User: The target is the citrate lyase acyl carrier protein from an unclassified Desulfovibrio: MHLSKIGEAGSAERGDILVTVTPAQEAGIQVELTGKPVILKQFGRQIKELIAETAAKSGVQHALISAKDGGALDCTIKARVRAAIQRAV
The starting binder is a nanobody: QVQLQESGGGLVAAGGSLRLSCAASGNTSSINSMGWYRQAPGKERELVASINRHGSTDYADSVKGRFTISRDNAKNTVYLAMASLKPEDTAVYYCAARLLSYNDATDRLILSFDYWGQGTQVTVSS

Predicted starting complex, target first:
Amino acid sequence: MHLSKIGEAGSAERGDILVTVTPAQEAGIQVELTGKPVILKQFGRQIKELIAETAAKSGVQHALISAKDGGALDCTIKARVRAAIQRAV
Amino acid sequence: QVQLQESGGGLVAAGGSLRLSCAASGNTSSINSMGWYRQAPGKERELVASINRHGSTDYADSVKGRFTISRDNAKNTVYLAMASLKPEDTAVYYCAARLLSYNDATDRLILSFDYWGQGTQVTVSS
């Protein structure tokens, strides 16, 4: 899959997640995440893993994905990642 | 520093079964997931099945219901049970590992495909 532009989906509001997908020259999927510090300390790596795996399943191999978590459920995270990727094609 | 070794390929009649194995060795602590890809002559390499460290699986539509991926964590080995094989399943099957790393300076997770096996031939005769 080739990404040609920045794609974005969701919001940082409660129960949502704002996902921004930026094409990258470097190989691999890089994920950065912001949100409440106590939640990130305990769950941040798991959320980053879910974002990265969802992007990999969509065929992405070169991207920076930036996310602002408002407390989203896993199903919401997956949906926003997929939508942001589609908008980045 | 991760080495993947496939085994279990060969020639089998249509309708038959095979079980592929992929053993990982070396610094296996970075492995997030392992999977199987295949490449038929003149075609692009395609995902067949994958399984992550948490047990979540993914399958290509063309193999759902016929192939099963599983994992033995004690042996760092994944298996692909292939049933009801068809001539169109003929390909070189590659084991692959997705590695996970964290960059503490940038607070980023990095997921990449760093390691592939050499491949094992599966040939399904009619």
Where do they meet?

Model: The nanobody's CDR3 loop pairs its backbone with a target strand at I29 and V31, and reaches onto the neighboring helix, which carries R45, K48, E49 and A52. CDR1 meets that helix at E53. Numbering is sequential along each chain, with no antibody scheme. All structures and binding effects here are computed rather than measured, and may be mistaken.

User: Round 1 changes the binder by L100V, I110Y and D114P. What happens?

Model: L100 rests against target E49 and I110 against Q30, while D114 has no lasting contact. The variant is predicted to bind far more tightly and becomes the reference, the design that further changes build on and are compared with. Y110 lies against target G28 and hydrogen-bonds to the A27 backbone. V100 and P114 make no lasting contact, and binder R108 loses some packing. Tyrosine's reach and hydroxyl may suit this target loop, and proline may stiffen CDR3, but their effects cannot be separated.

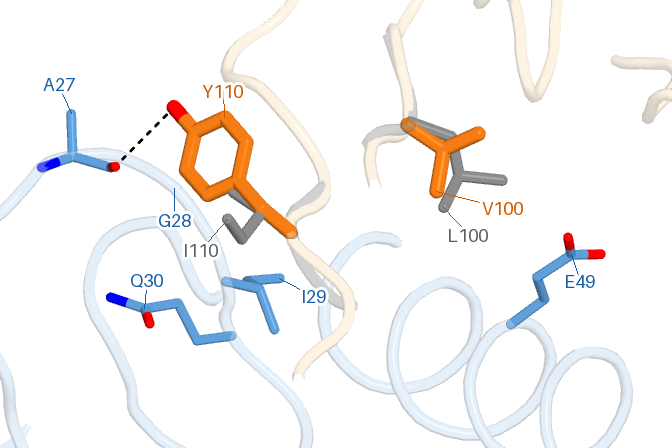
I110Y and L100V, with old side chains gray and new ones orange, beside target A27, G28, Q30 and E49 in blue. Each close-up shows one of several predicted models, with close polar atoms joined by dashes; some don't hold up in repeat predictions, and the text doesn't count them.

User: What about H54Y, R98L and Y110I in round 2?

Model: H54 hydrogen-bonds to target E49, R98 grazes A56, and Y110 holds A27 and G28. Together the changes are predicted to diminish binding. Y54 sits against target Q46 and E49, L98 still grazes A56, and I110 returns to Q30. Binder N32 also switches its hydrogen bond from target E53 to E49. Losing the loop contact plausibly contributes.

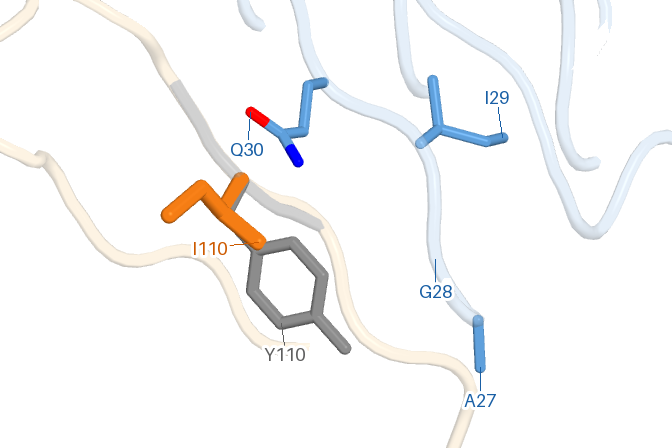
Y110I beside target A27, G28, I29 and Q30.

User: Round 3 combines N32S, L109T and L111A.

Model: N32 hydrogen-bonds to target E53. L109 and L111 bond backbone to backbone with target V31 and I29, their side chains covering V31, K48, E49 and A52. This design is far inferior by the score. Both backbone pairings vanish: T109 shifts onto target A52, A111 only brushes A52 and A56, and S32 hardly reaches E53. New hydrogen bonds elsewhere do not compensate. The leucines' nonpolar bulk probably helps seat CDR3 along the strand.

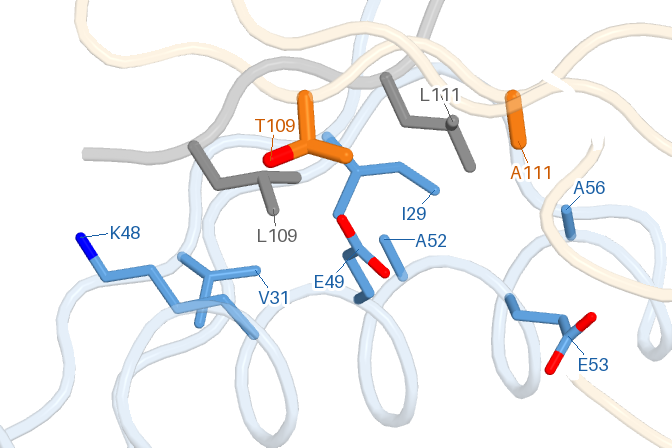
L109T and L111A near target I29, V31, K48, E49 and A52.

User: And R108K with L111F in round 4?

Model: R108 forms a salt bridge with target E32, hydrogen-bonds to Q30 and touches L64; L111 pairs with I29 and touches A52. The variant is predicted to bind more weakly. K108 keeps the salt bridge but loses target Q30 and L64. F111 keeps the pairing and spreads over I29, A52, E53 and A56. Either lysine's lost contacts or the ring's bulk could be responsible.

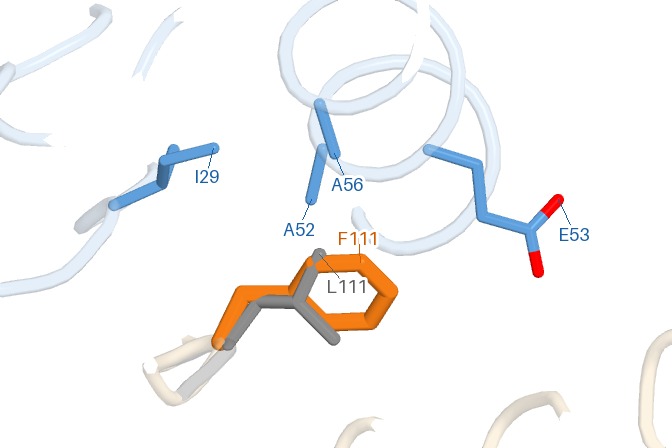
L111F among target I29, A52, E53 and A56.

User: How does round 5 fare, with R53L, Y110I and S112T?

Model: Binder R53 skims target E49 in this comparison, Y110 holds A27 and G28, and S112 has no stable partner. The set is predicted to diminish binding sharply. L53 and T112 make no lasting contact, and I110 again trades the target loop for Q30. That echoes round 2, though the contacts do not explain the larger drop.

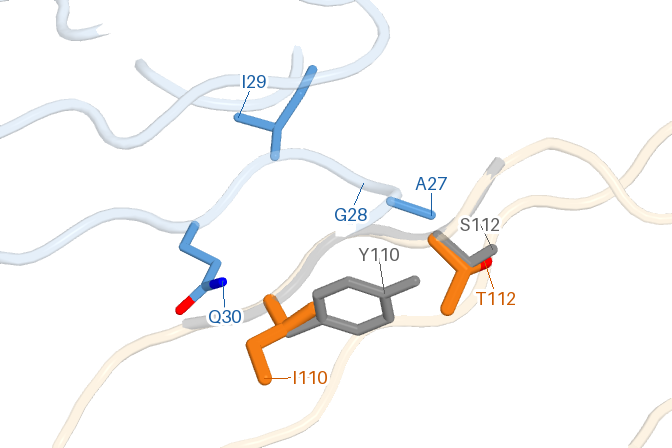
Y110I and S112T with target A27 through Q30.

User: Round 6 is L109R alone.

Model: L109 pairs with target V31 and nestles against V31, K48 and E49. With arginine, the nanobody is predicted to bind far more weakly. No reliable bound arrangement emerges, so new contacts cannot be described. Although target K48 and E49 have charged tips, their stems are nonpolar, and with V31 they probably form a niche that suits a compact hydrocarbon better than a long, charged side chain.

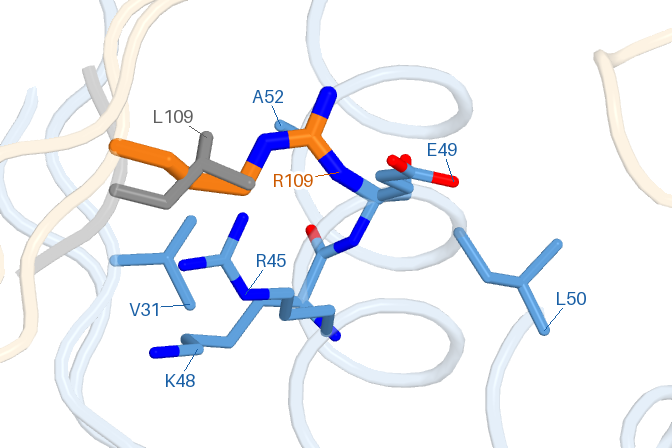
L109R amid target V31, R45, K48, E49 and A52.

User: What do Y102R, L109R and L111V do in round 7?

Model: Y102 leans on target R45 and hydrogen-bonds to E49, while the leucines pair with the strand. The result is greatly inferior by the score, and the binder's placement is again uncertain. L109R alone suffices for such a loss, so little can be learned about its companions.

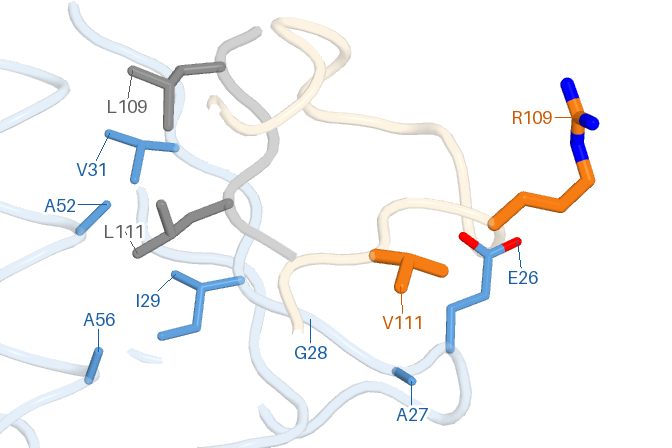
L109R and L111V laid onto the reference's pose, near target I29, V31, A52 and A56.

User: Round 8 tries F113P.

Model: F113 rests on target Q61. This change is predicted to boost binding, and the variant becomes the reference. P113 lies against target A27 and G28, the loop that binder Y110 also holds. The gain may come from this packing, from proline restraining the backbone, or from both.

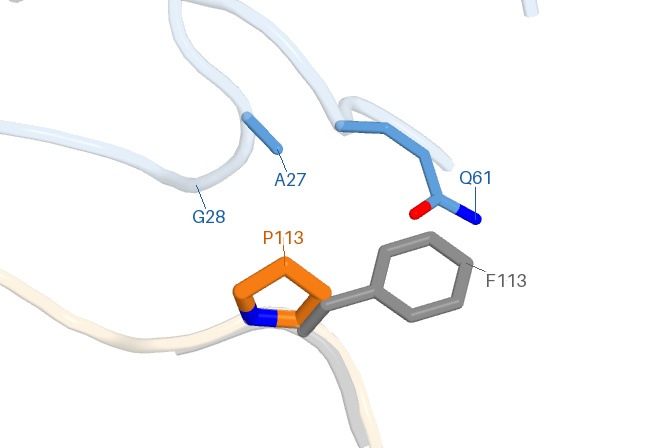
F113P beside target A27, G28 and Q61.

User: What does Y110V do in round 9?

Model: Y110 covers target G28 and bonds to the A27 backbone. The valine variant is predicted to bind more weakly. V110 settles on target Q30, as isoleucine does, and binder D107 loses its backbone hydrogen bond to target K48. This single change isolates the tyrosine's value: a short, branched side chain apparently cannot reach the loop, and has no hydroxyl to offer it.

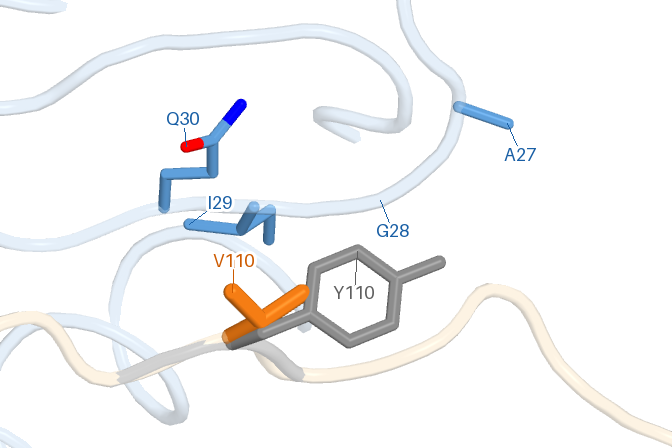
Y110V next to target A27, G28, I29 and Q30.

User: Round 10 pairs Y102M with Y110D.

Model: Y102 contacts target R45 and E49, and Y110 contacts A27 and G28. The pair is inferior by the score. M102 only grazes target R45 and K48, and D110 scarcely meets I29 and Q30. Binder R108 and L109 lose contacts too, and binder R53 sits near the like-charged target R45. Removing Y110 may account for much of this, leaving methionine's share unclear.

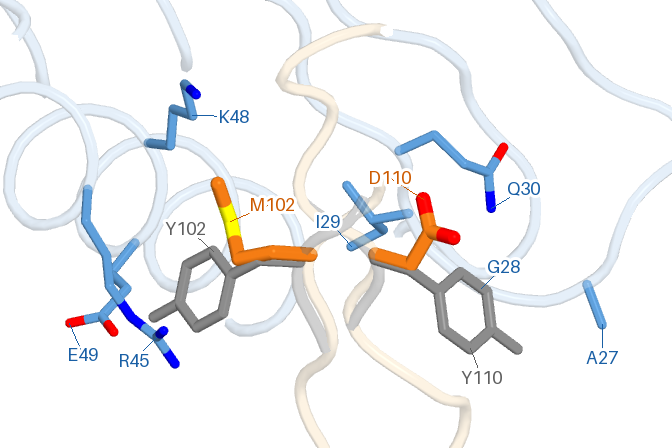
Y110D and Y102M with target A27 through Q30, R45, K48 and E49.

User: And round 11, with R53N and Y102L?

Model: In the current reference, binder R53 forms a salt bridge with target E49, while Y102 lies on R45 and hydrogen-bonds to E49. Predicted binding is about unchanged, so the reference stays. N53 has no lasting contact, and L102 just brushes target R45 and K48. The lost polar bonds may be worth little because water competes for them.

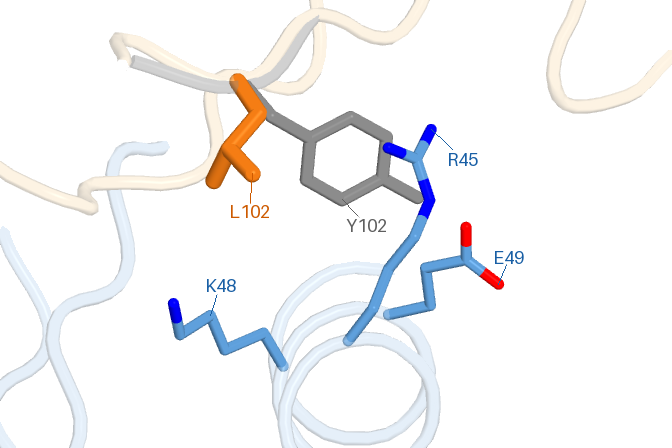
Y102L near target R45, K48 and E49.

User: Round 12 brings R53K and R108H.

Model: R53 bridges to target E49, and R108 engages Q30, E32 and L64. The variant is level with the reference by the score and is not kept. K53 preserves its bridge, while H108 touches and hydrogen-bonds to target E32. Binder D58 gains a salt bridge to target K57, and binder D107 loses its bond to K48. Arginine seems replaceable at binder position 108, though gains and losses may be cancelling.

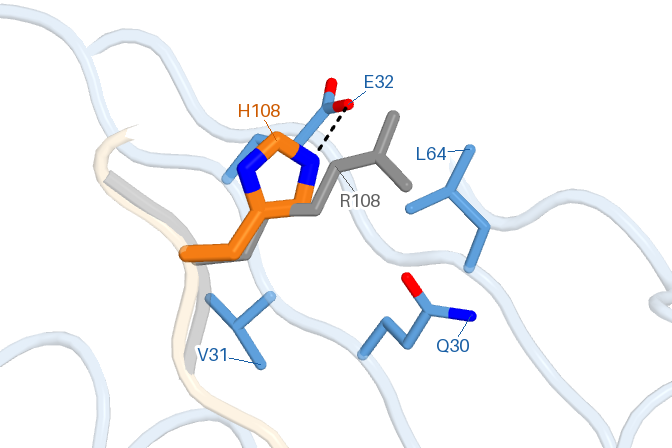
R108H beside target Q30, V31, E32 and L64.

User: What about R53K by itself in round 13?

Model: R53's partner is target E49. The change is predicted to leave binding much the same, and is not carried forward. Lysine makes the same salt bridge, as its positive charge allows. The bridge from binder D58 to target K57 reappears, with no evident benefit.

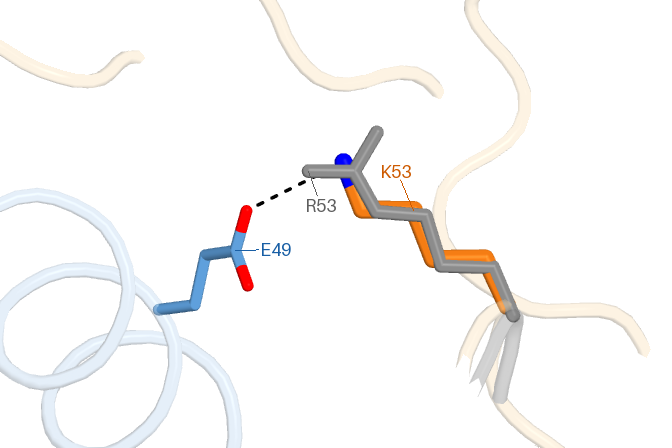
R53K with target E49.

User: Round 14 makes N32F and P113L.

Model: Binder N32 hydrogen-bonds to target E53, and P113 sits on A27 and G28. This design is superior by the score and becomes the reference. F32 lies across target E49 and E53, while L113 keeps A27 and G28 and adds Q61. Binder N52 now touches target E53 and binder D58 bridges to K57, though binder R53 loses its bridge. The ring may cover the glutamates' nonpolar stems while leucine spans both target loops, but neither change can be credited alone.

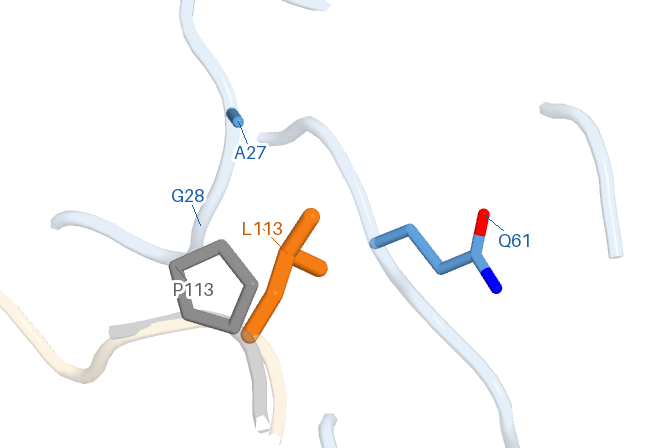
P113L beside target A27, G28 and Q61.

User: How does L109I fare in round 15?

Model: L109 pairs with target V31 and rests on K48 and E49. The score hardly moves, so leucine stays. I109 keeps those contacts and also presses against target V31. Unlike arginine, isoleucine preserves leucine's size and nonpolar character, which is probably what this niche requires.

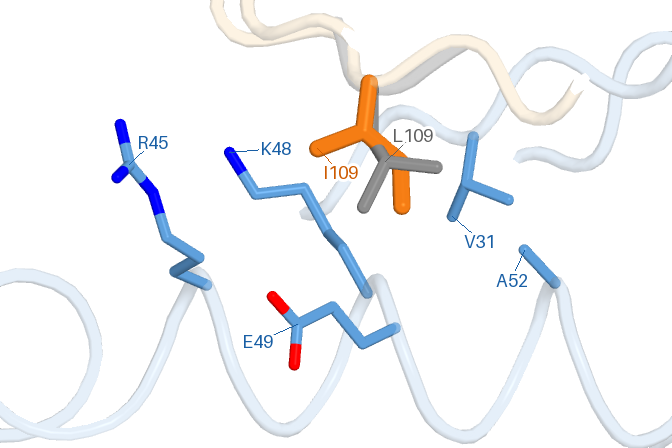
L109I amid target V31, R45, K48, E49 and A52.

User: Round 16 tries D58G.

Model: D58 lies against target K57 and forms a salt bridge with it. The variant is predicted to bind about as tightly, and the reference stands. G58 makes no lasting contact, suggesting that the bridge does little more than repay the cost of taking its charges out of water.

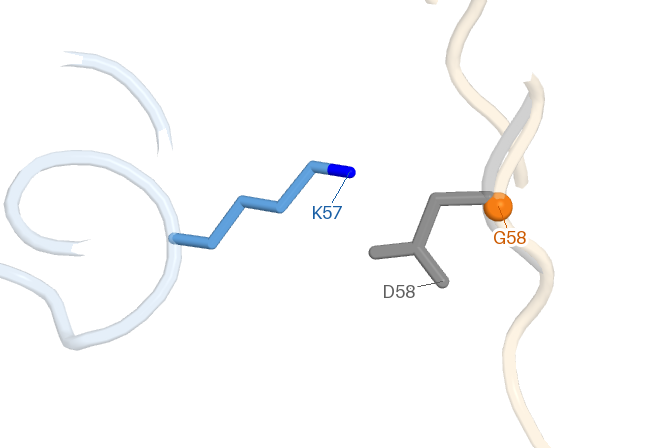
D58G with target K57.

User: Which design is best overall?

Model: The round 14 design, carrying N32F, L100V, I110Y, F113L and D114P, is predicted to bind far more tightly than the start, and its interface is modelled with confidence. Its sequence is: QVQLQESGGGLVAAGGSLRLSCAASGNTSSIFSMGWYRQAPGKERELVASINRHGSTDYADSVKGRFTISRDNAKNTVYLAMASLKPEDTAVYYCAARLVSYNDATDRLYLSLPYWGQGTQVTVSS

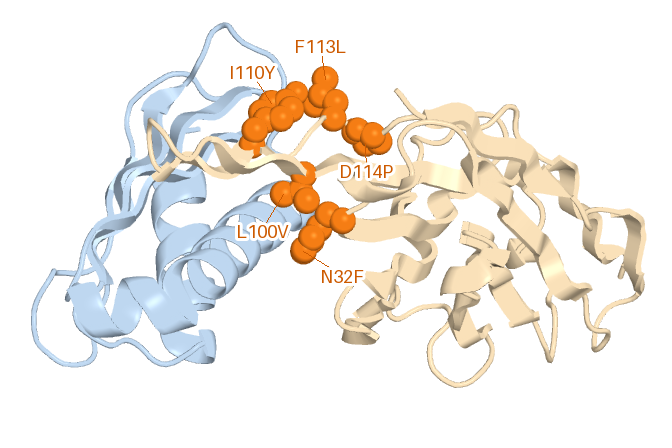
The whole final complex, with the target pale blue, the binder pale orange and side chains that differ from the start as orange spheres.

User: What does this target want from a binder?

Model: The predictions favor a CDR3 that pairs with the target strand at V31 and I29 through binder positions 109 and 111. Leucine or isoleucine suits 109. Leucine is the best-supported choice at 111, although its alternatives appear only alongside other changes. Tyrosine at 110 reaches the target's A27 and G28, and proline or leucine at 113 covers the same loop. Phenylalanine at binder position 32, over the helix glutamates, is favored in company with L113.

Binder R108 engages target E32, with histidine tolerated alongside R53K. Binder Y102 and the salt bridges from positions 53 and 58 appear more dispensable. Above all, the predictions argue against arginine at 109, against shrinking both strand-pairing leucines, and against short side chains at 110 that give up the target loop.